# Reading a nanobody's contacts with a DUF5622 domain protein

The target is a DUF5622 domain-containing protein from Sulfolobaceae, and the binder is a nanobody. Residues are numbered straight along each chain as shown, not by an antibody scheme.

Target sequence: MLKHGKYIYVDLGNKYLKVRVLKSRDENSPDRYVLTRFVTKYRPRNVEIVKLDNLPIEVRDKITNYFL

Starting nanobody: QVQLVESGGGSVQAGGSLRLSCAASGSLSDFLLVGWFRQAPGKEREGVAALLTKNGTTYYADSVKGRFTVSLDNAKNTVYLQMNSLKPEDTALYYCAATDELPFNPLDLEFWGYWGQGTQVTVSA

Computed backbone of the complex, before any changes:
């Protein structure tokens, strides 16, 4: 199944969460971020890594509650 | 590749209860969300309930909160929908579903890729 958007990783401090970004959505909208189940303790290479603090508050709260 | 098979649908009078089951050929815990959608005649398919497999967090459409309960039995690899205080408006084809993603609205059907064939629920006045 072909999915829209691009993957990034979110730096959680001790691990990294793979997230799909829907680039057609407004950059300030929390609904552009689709969380995946993939978490790694190793820093990914050749991919965008974003600090948790740079995400909309609603997305940060969801990540904190479900993955931390 | 995974198969989802619903059962437990049927006819019931308003105020009654039904329990839907969904068995999976692959492990449901391999998905991020499992849950239920429904489609009434002439209406769009809508999210009913979802469960985050990692920690059991649940999400419900406002129209079913307090009446429906989604649950997962990992040992039986089965997701359930307990439907209480049924109303004629609950009449629909109910679909079991699963996804590897957690969108901002967990009940947004756009992000769900694995579907059962549906089981009919009919609630008479």
């Amino acid at each position: 199944m072909l999915k829209h958007g691009k993957y990034i990783y979110v730096d959680l401090g001790n691990k990294y969460l793979k997230v799909r970004v829907l680039k057609s959505r407004d950059e300030n909208s929390p609904d552009r971020y689709v969380l995946t189940r993939f978490v790694t303790k190793y820093r990914p290479r050749n991919v965008e890594i974003v600090k948790l603090d740079n995400l909309p508050i609603e997305v940060r709260d969801k990540i904190t509650n479900y993955f931390l | 590749q995974v198969q989802l098979v619903e059962s437990g649908g049927g006819s019931v009078q308003a105020g009654g209860s039904l329990r839907l089951s969904c068995a999976a050929s692959g492990s449901l815990s391999d998905f991020l969300l499992v849950g239920w959608f429904r489609q009434a005649p002439g209406k769009e398919r809508e999210g009913v309930a979802a469960l985050l497999t990692k920690n059991g967090t649940t999400y419900y459409a406002d129209s079913v909160k307090g009446r429906f309960t989604v649950s997962l039995d990992n040992a039986k690899n089965t997701v359930y929908l307990q439907m209480n205080s049924l109303k004629p408006e609950d009449t629909a084809l109910y679909y079991c579903a699963a996804t590897d993603e957690l969108p901002f609205n967990p009940l947004d059907l756009e992000f769900w890729g694995y579907w059962g064939q549906g089981t009919q629920v009919t609630v008479s006045a």

Every structure here is modelled, and every verdict on binding comes from computed interface predictions, not from measured affinities.

## CDR1 and the far end of CDR3

In the starting nanobody, Leu32 in CDR1 packs on the target's Thr36 and Arg37. In CDR3, Glu110 forms a salt bridge with the target's Arg25, and Phe111 packs on its Leu22 and Val34. Might the Leu32→Glu/Glu110→His/Phe111→Tyr variant be expected to bind the target more poorly?

Yes, much poorer binding is predicted, so the starting design stays the best. The model gives no dependable placement for any of the three new side chains. Histidine is a weak stand-in for an acid facing Arg25, which may contribute, but the contacts can't say which mutation matters most.

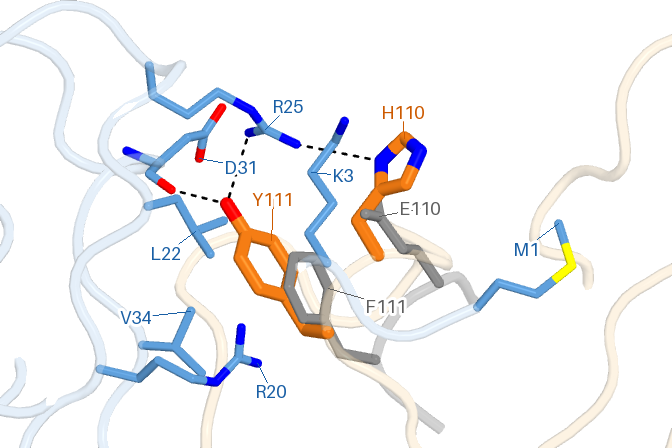
Phe111→Tyr and Glu110→His, with new side chains orange, old ones gray, and target residues including Leu22, Arg25 and Val34 in blue. The close-ups each come from a single predicted structure, whose polar contacts are dashed; a bond that most other predictions lack is treated as absent in the text.

Now take Leu32→Phe/Lys54→Arg/Glu101→Leu. Leu32 has the contacts just described, and Lys54 in CDR2 makes only slight contact with the target's Tyr66 and Phe67. Glu101 in CDR3 forms salt bridges with the target's Lys3 and Arg20 and packs on Val34. Keep, cut, or indifferent?

Cut; binding is predicted to worsen. Phe32 adds packing on the target's Phe67, Arg54 packs on Tyr66, and the binder's Pro103 picks up Val34. Leu101 packs on Val34 and Thr36 but has no charge to offer Lys3 and Arg20, which is probably the costly part.

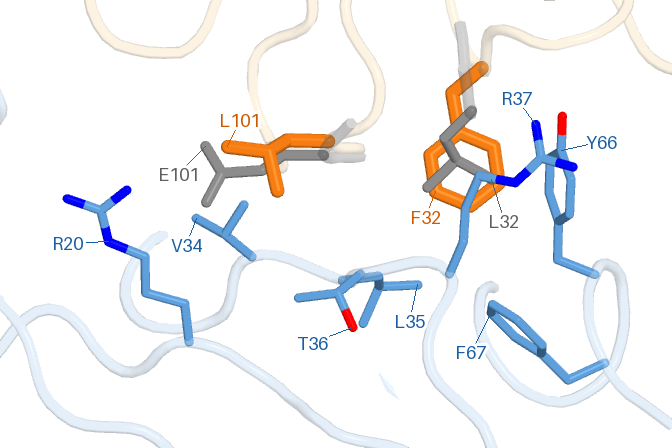
Glu101→Leu and Leu32→Phe, shown with the target's Arg20, Val34, Thr36, Arg37 and Phe67.

Next comes Leu32→Ser/Tyr59→Phe/Phe111→Glu. Besides Leu32 and Phe111, this touches Tyr59 in CDR2, which hydrogen-bonds to the target's Tyr66. I was wondering: does this change make a weaker binder?

Yes, a far weaker one by prediction. Ser32 keeps only Arg37, and Phe59 has no steady contact. Glu111 gains a salt bridge with the target's Arg20 and still packs on Val34, but loses Leu22. Elsewhere, Lys54 packs on Tyr66, Asp100 pairs with Lys3, and Asp108 replaces Glu110 as Arg25's partner. These new charge pairs apparently don't repay the lost hydrophobic packing.

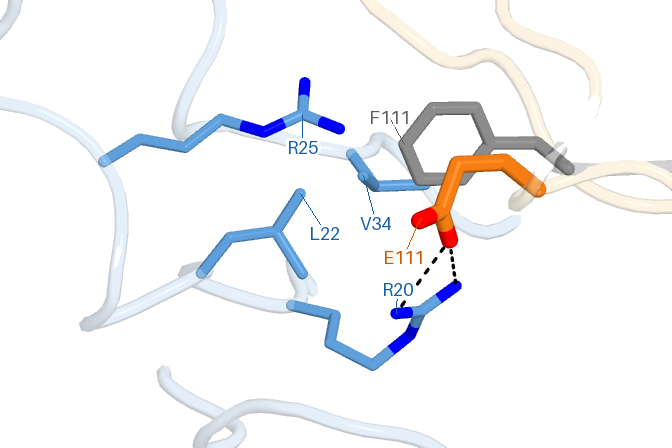
Phe111→Glu, shown with the target's Arg20, Leu22, Arg25 and Val34.

## Arg37 and the Lys3 corner

Asp30 in CDR1 touches the target through its backbone, which hydrogen-bonds to Arg37. Does predicted binding rise after Asp30→Trp, made alone?

Yes, it rises, and this variant becomes the best design so far. The backbone hydrogen bond remains, and Trp30 now also packs on Arg37. Lys54 gains packing on Tyr66, and Asp100 gains a salt bridge with Lys3. The likely reason is tryptophan's large surface, which can cover a long arginine side chain.

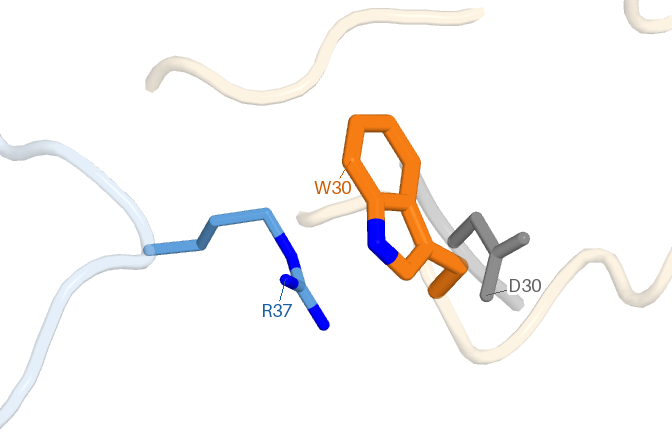
Asp30→Trp, shown with the target's Arg37.

On that design, consider Phe31→Met/Glu101→Trp/Pro103→Leu. Phe31 in CDR1 only grazes the target's Tyr66, and Pro103 in CDR3 has light contact with Val34 and Lys62. Glu101 holds its salt bridges with Lys3 and Arg20 and packs on Lys3 and Val34. Will the trio let the binder engage the target more strongly?

No, far less strongly, according to the prediction; the Trp30 design is kept. None of the new side chains settles into a trustworthy position. Tryptophan can't replace the negative charge of Glu101, a plausible part of the loss, though the three mutations can't be separated.

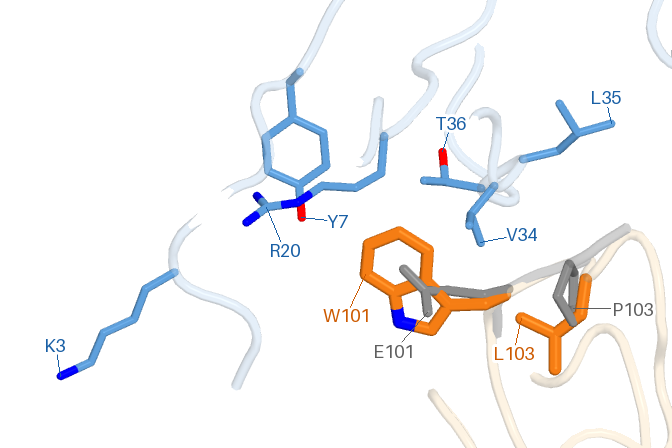
Glu101→Trp and Pro103→Leu, shown with the target's Lys3, Arg20, Val34 and Thr36.

## The middle of CDR3

Thr57 in CDR2 has no steady contact with the target. Leu102 in CDR3 shares a backbone-to-backbone hydrogen bond with the target's Leu35 and packs on Leu35 and Lys62. Phe104 packs on Pro30, Asp31 and Glu58, and its backbone hydrogen-bonds to Lys62. If the Thr57→Tyr/Leu102→Trp/Phe104→Asn variant were built, would it beat the best design so far?

Most likely, yes; it is predicted to bind better and is carried forward. Trp102 keeps its old contacts and adds Tyr66. Asn104 packs on Pro30 and Asp31 and hydrogen-bonds to Asp31, while Tyr57 still has no steady contact. Lys54 and Asp100 gain backbone hydrogen bonds to Tyr66 and Arg37, though Glu110 loses its salt bridge with Arg25. A polar side chain probably suits Asp31 better than phenylalanine, but no single mutation can claim the gain.

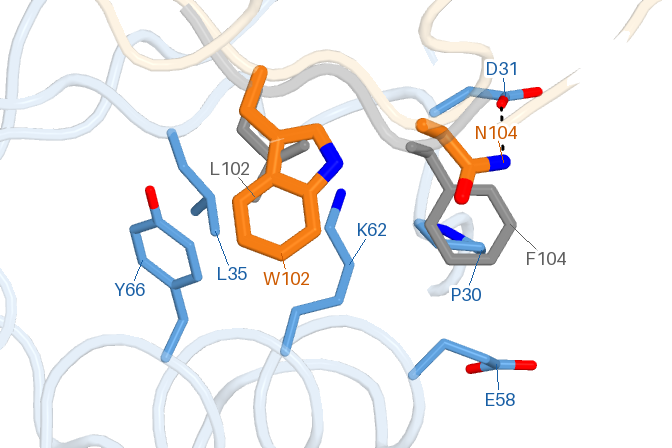
Leu102→Trp and Phe104→Asn, shown with the target's Asp31, Leu35, Glu58, Lys62 and Tyr66.

Asn104 can be tested alone, with its packing on Pro30 and Asp31 and its hydrogen bond to Asp31. Might Asn104→Tyr be expected to bind more poorly?

No; predicted binding is about the same, and Asn104 stays. Tyr104 still packs on Pro30 and Asp31 but drops the hydrogen bond, and Pro103 loses a backbone hydrogen bond to Lys62. Tyrosine's larger surface may make up for what is lost.

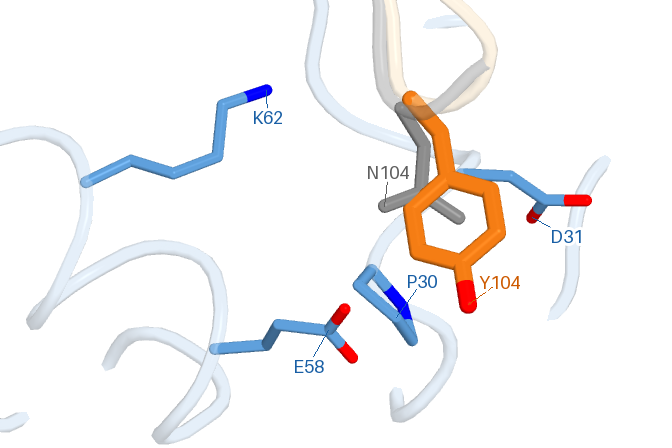
Asn104→Tyr, shown with the target's Pro30, Asp31, Glu58 and Lys62.

What's the call on Leu32→Phe/Lys54→Ser/Asn104→Lys? Leu32 now packs on Thr36, Arg37 and Tyr66. Lys54 packs on Tyr66 and hydrogen-bonds to it through both its backbone and its side chain, the latter reaching Tyr66's backbone.

Cut; binding is predicted to worsen greatly. Phe32 adds Leu35 and Phe67, Lys104 gains a salt bridge with Glu58, and Trp102's backbone bonds to Lys62. But Ser54 keeps only its packing, Leu52 and Asn55 come off Tyr66, and Asp100 comes off Arg37. Serine is probably too short to do lysine's work here.

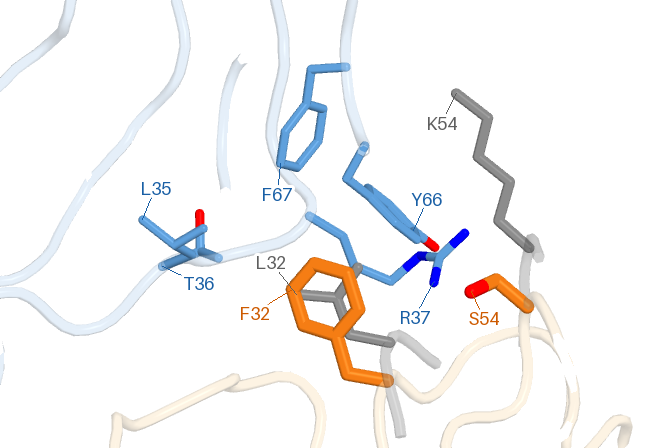
Leu32→Phe and Lys54→Ser, shown with the target's Leu35, Arg37, Tyr66 and Phe67.

## CDR2 over Tyr66

Asn55 in CDR2 packs on the target's Tyr66. Does swapping it alone, Asn55→Asp, make this a weaker binder?

Yes, a weaker binder is predicted, and Asn55 stays. Asp55 scarcely meets Tyr66. Leu32 gains packing on Phe67 and Phe111 on Arg20, but these probably don't cover the lost contact.

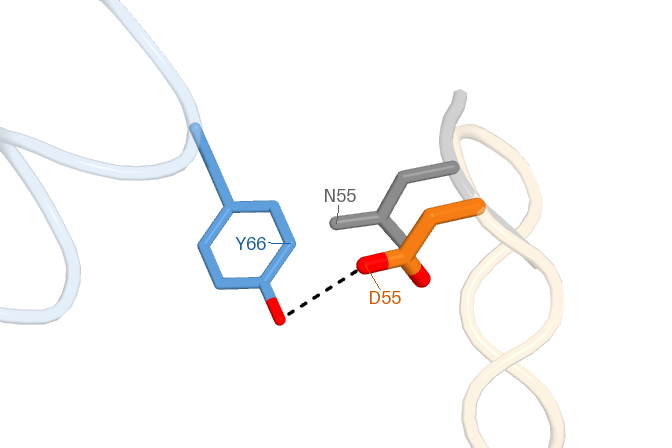
Asn55→Asp, shown with the target's Tyr66.

Its neighbor Leu52 also packs on Tyr66. Does predicted binding rise after Leu52→Ile?

No, it falls, and Leu52 is kept. Ile52 still packs on Tyr66, while Lys54 loses its backbone hydrogen bond there. That is a thin clue, and the contacts don't fully explain the drop.

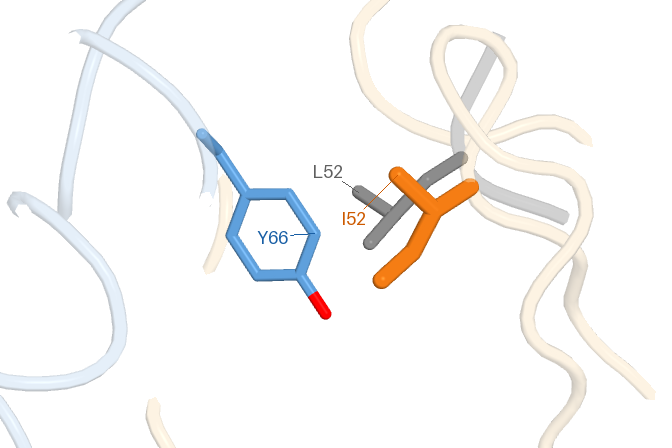
Leu52→Ile, shown with the target's Tyr66.

## Where CDR1 meets CDR3

Asp100 in CDR3 pairs with the target's Lys3, packs on Arg37 and shares a backbone-to-backbone hydrogen bond with it. Leu32 packs on Thr36, Arg37 and Tyr66, and Phe111 on Leu22 and Val34. Will Leu32→Tyr/Asp100→Leu/Phe111→His strengthen the binder's hold?

No, the hold is predicted to be weaker. Tyr32 gains packing on Leu35 and Phe67 and a side-chain hydrogen bond to Thr36's backbone, and Trp102's backbone bonds to Lys62. Leu100 keeps only its packing on Arg37, and His111 trades its packing for a hydrogen bond to Arg20. In CDR2, Lys54's backbone hydrogen bond and Asn55's packing on Tyr66 disappear. Polar histidine is probably a poor replacement for phenylalanine beside Leu22 and Val34.

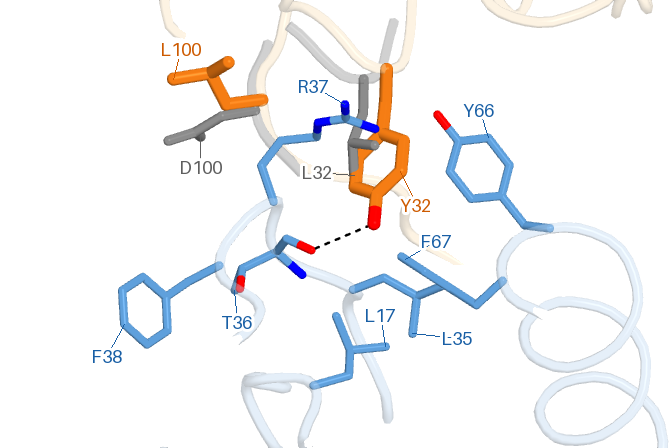
Leu32→Tyr and Asp100→Leu, shown with the target's Leu35, Thr36, Arg37 and Phe67.

Assuming Leu32→Ile/Leu52→Tyr/Trp102→Val were built, would it beat the best design so far? Here Leu32 and Leu52 both pack on Tyr66, as does Trp102, which also covers Leu35 and Lys62 and keeps its backbone pairing with Leu35.

Probably not; it is predicted to fall far short. Tyr52 still packs on Tyr66, but Ile32 and Val102 both lose it. Lys54 and Pro103 lose backbone hydrogen bonds to Tyr66 and Lys62. Asn55 gains a hydrogen bond to Asn65's backbone, Asn104 a backbone hydrogen bond to Lys62, and Glu110 its salt bridge with Arg25. Valine's small size likely limits its reach at position 102.

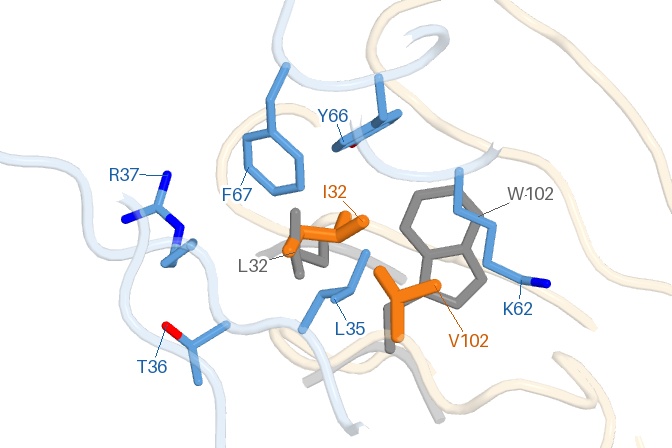
Trp102→Val and Leu32→Ile, shown with the target's Leu35, Arg37, Lys62 and Tyr66.

Trp30 packs on Arg37, Trp102 on Leu35, Lys62 and Tyr66, and Asn104 on Pro30 and Asp31, with a hydrogen bond to the latter. Might changing all three, as Trp30→Ser/Trp102→Leu/Asn104→Ile, be expected to weaken binding?

Yes, much poorer binding is expected. Ser30 keeps its backbone hydrogen bond but not the packing, and Leu102 loses Tyr66. Ile104 spreads over Pro30, Asp31, Glu58, Val59 and Lys62 without the hydrogen bond. Glu110 regains Arg25, while Asn55's packing and Pro103's hydrogen bond go. Serine is probably too small to cover Arg37.

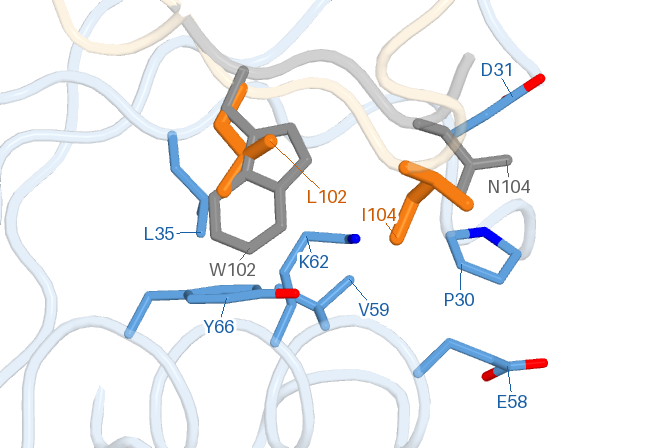
Trp102→Leu and Asn104→Ile, shown with the target's Pro30, Asp31, Glu58, Lys62 and Tyr66.

## Tyr66 and its neighbors

Lys54 packs on Tyr66 and hydrogen-bonds to it through both backbone and side chain. Keep, cut, or indifferent on Lys54→Arg, made alone?

Indifferent; predicted binding is flat, and Lys54 stays. Arg54 reproduces every one of those contacts, as might be expected of another long, positively charged side chain.

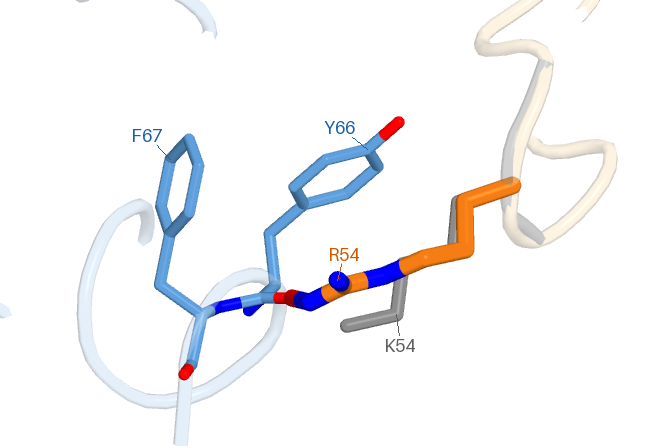
Lys54→Arg, shown with the target's Tyr66 and Phe67.

Next, Leu52→Ile/Asn55→Asp/Trp102→Leu changes three residues that all pack on Tyr66; Trp102 also holds Leu35 and Lys62. Can you tell me if this makes a weaker binder?

Not weaker; stronger, in fact, by prediction, and it becomes the best design so far. Ile52 keeps its packing, Asp55 packs on Tyr66 and hydrogen-bonds to it, and Leu102 retains all of Trp102's contacts. Asn104 gains a hydrogen bond to Lys62, and Leu32 shifts from Tyr66 to Phe67. Backbone hydrogen bonds from Lys54 to Tyr66 and Asp100 to Arg37 are lost. Ile52 and Asp55 each look worse alone, so the effects probably depend on their neighbors.

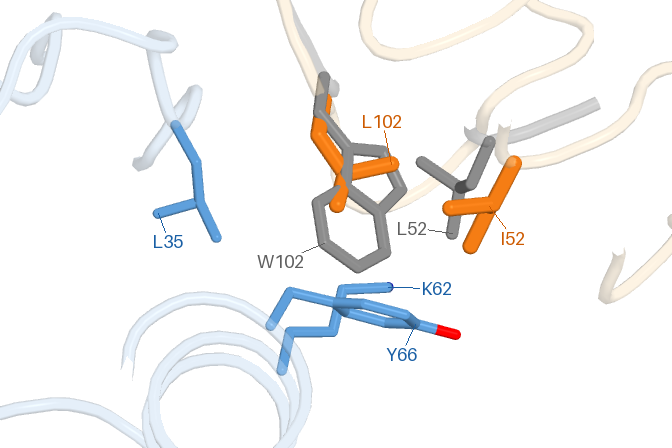
Trp102→Leu and Leu52→Ile, shown with the target's Leu35, Lys62 and Tyr66.

Does predicted binding rise after Leu32→Phe/Asp55→Asn/Glu101→Ile? Leu32 now packs on Thr36, Arg37 and Phe67, Asp55 has its new contacts with Tyr66, and Glu101 keeps its salt bridges with Lys3 and Arg20 and its packing on Val34.

No, it falls sharply. Phe32 reaches Leu35 and Tyr66 as well, and Asn104 packs on Asp31. But Asn55 has no steady contact, Ile101 keeps only Val34, and Asp100 comes off Arg37. Losing the acid opposite two basic residues is a likely cause, though not an isolated one.

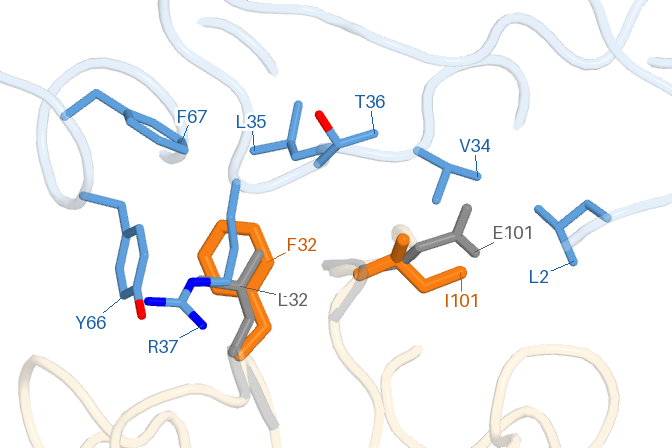
Leu32→Phe and Glu101→Ile, shown with the target's Val34, Leu35, Arg37, Tyr66 and Phe67.

The overall best is therefore the design with Ile52, Asp55 and Leu102, which also carries Trp30, Tyr57 and Asn104. It is predicted to bind far better than the starting nanobody.

Final nanobody: QVQLVESGGGSVQAGGSLRLSCAASGSLSWFLLVGWFRQAPGKEREGVAALITKDGYTYYADSVKGRFTVSLDNAKNTVYLQMNSLKPEDTALYYCAATDELPNNPLDLEFWGYWGQGTQVTVSA

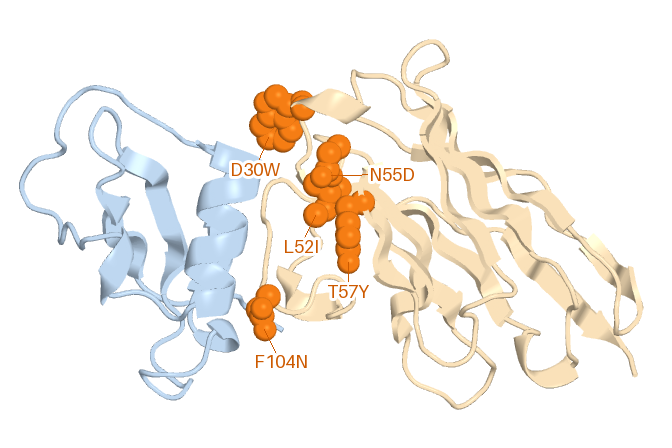
The whole final complex, with the target pale blue, the binder pale orange, and side chains that differ from the start as orange spheres.

## What this target wants from a binder

The predictions favor a broad aromatic at position 30 to cover the target's Arg37; tryptophan there is the clearest single gain. They also favor an acid at position 101, facing Lys3 and Arg20. Leucine, tryptophan and isoleucine there all appear in losing variants, though always alongside other mutations.

Leucine at 32 and phenylalanine at 111 are the safest choices seen. Every replacement sits in a losing combination, even when a larger side chain at 32 gains contacts, so extra contact alone is a poor guide.

Tyr66 wants close packing from CDR2. A long, basic side chain suits position 54, where lysine and arginine look equivalent, and serine appears only in a losing combination. Positions 52, 55 and 102 are best chosen together: isoleucine and aspartate look worse singly but better as a set with Leu102. Near Asp31, position 104 accepts asparagine or tyrosine about equally, while lysine and isoleucine appear only in losing combinations.

Above all, avoid trading the acid at 101 for a hydrophobic residue, or shrinking the side chain that covers Arg37.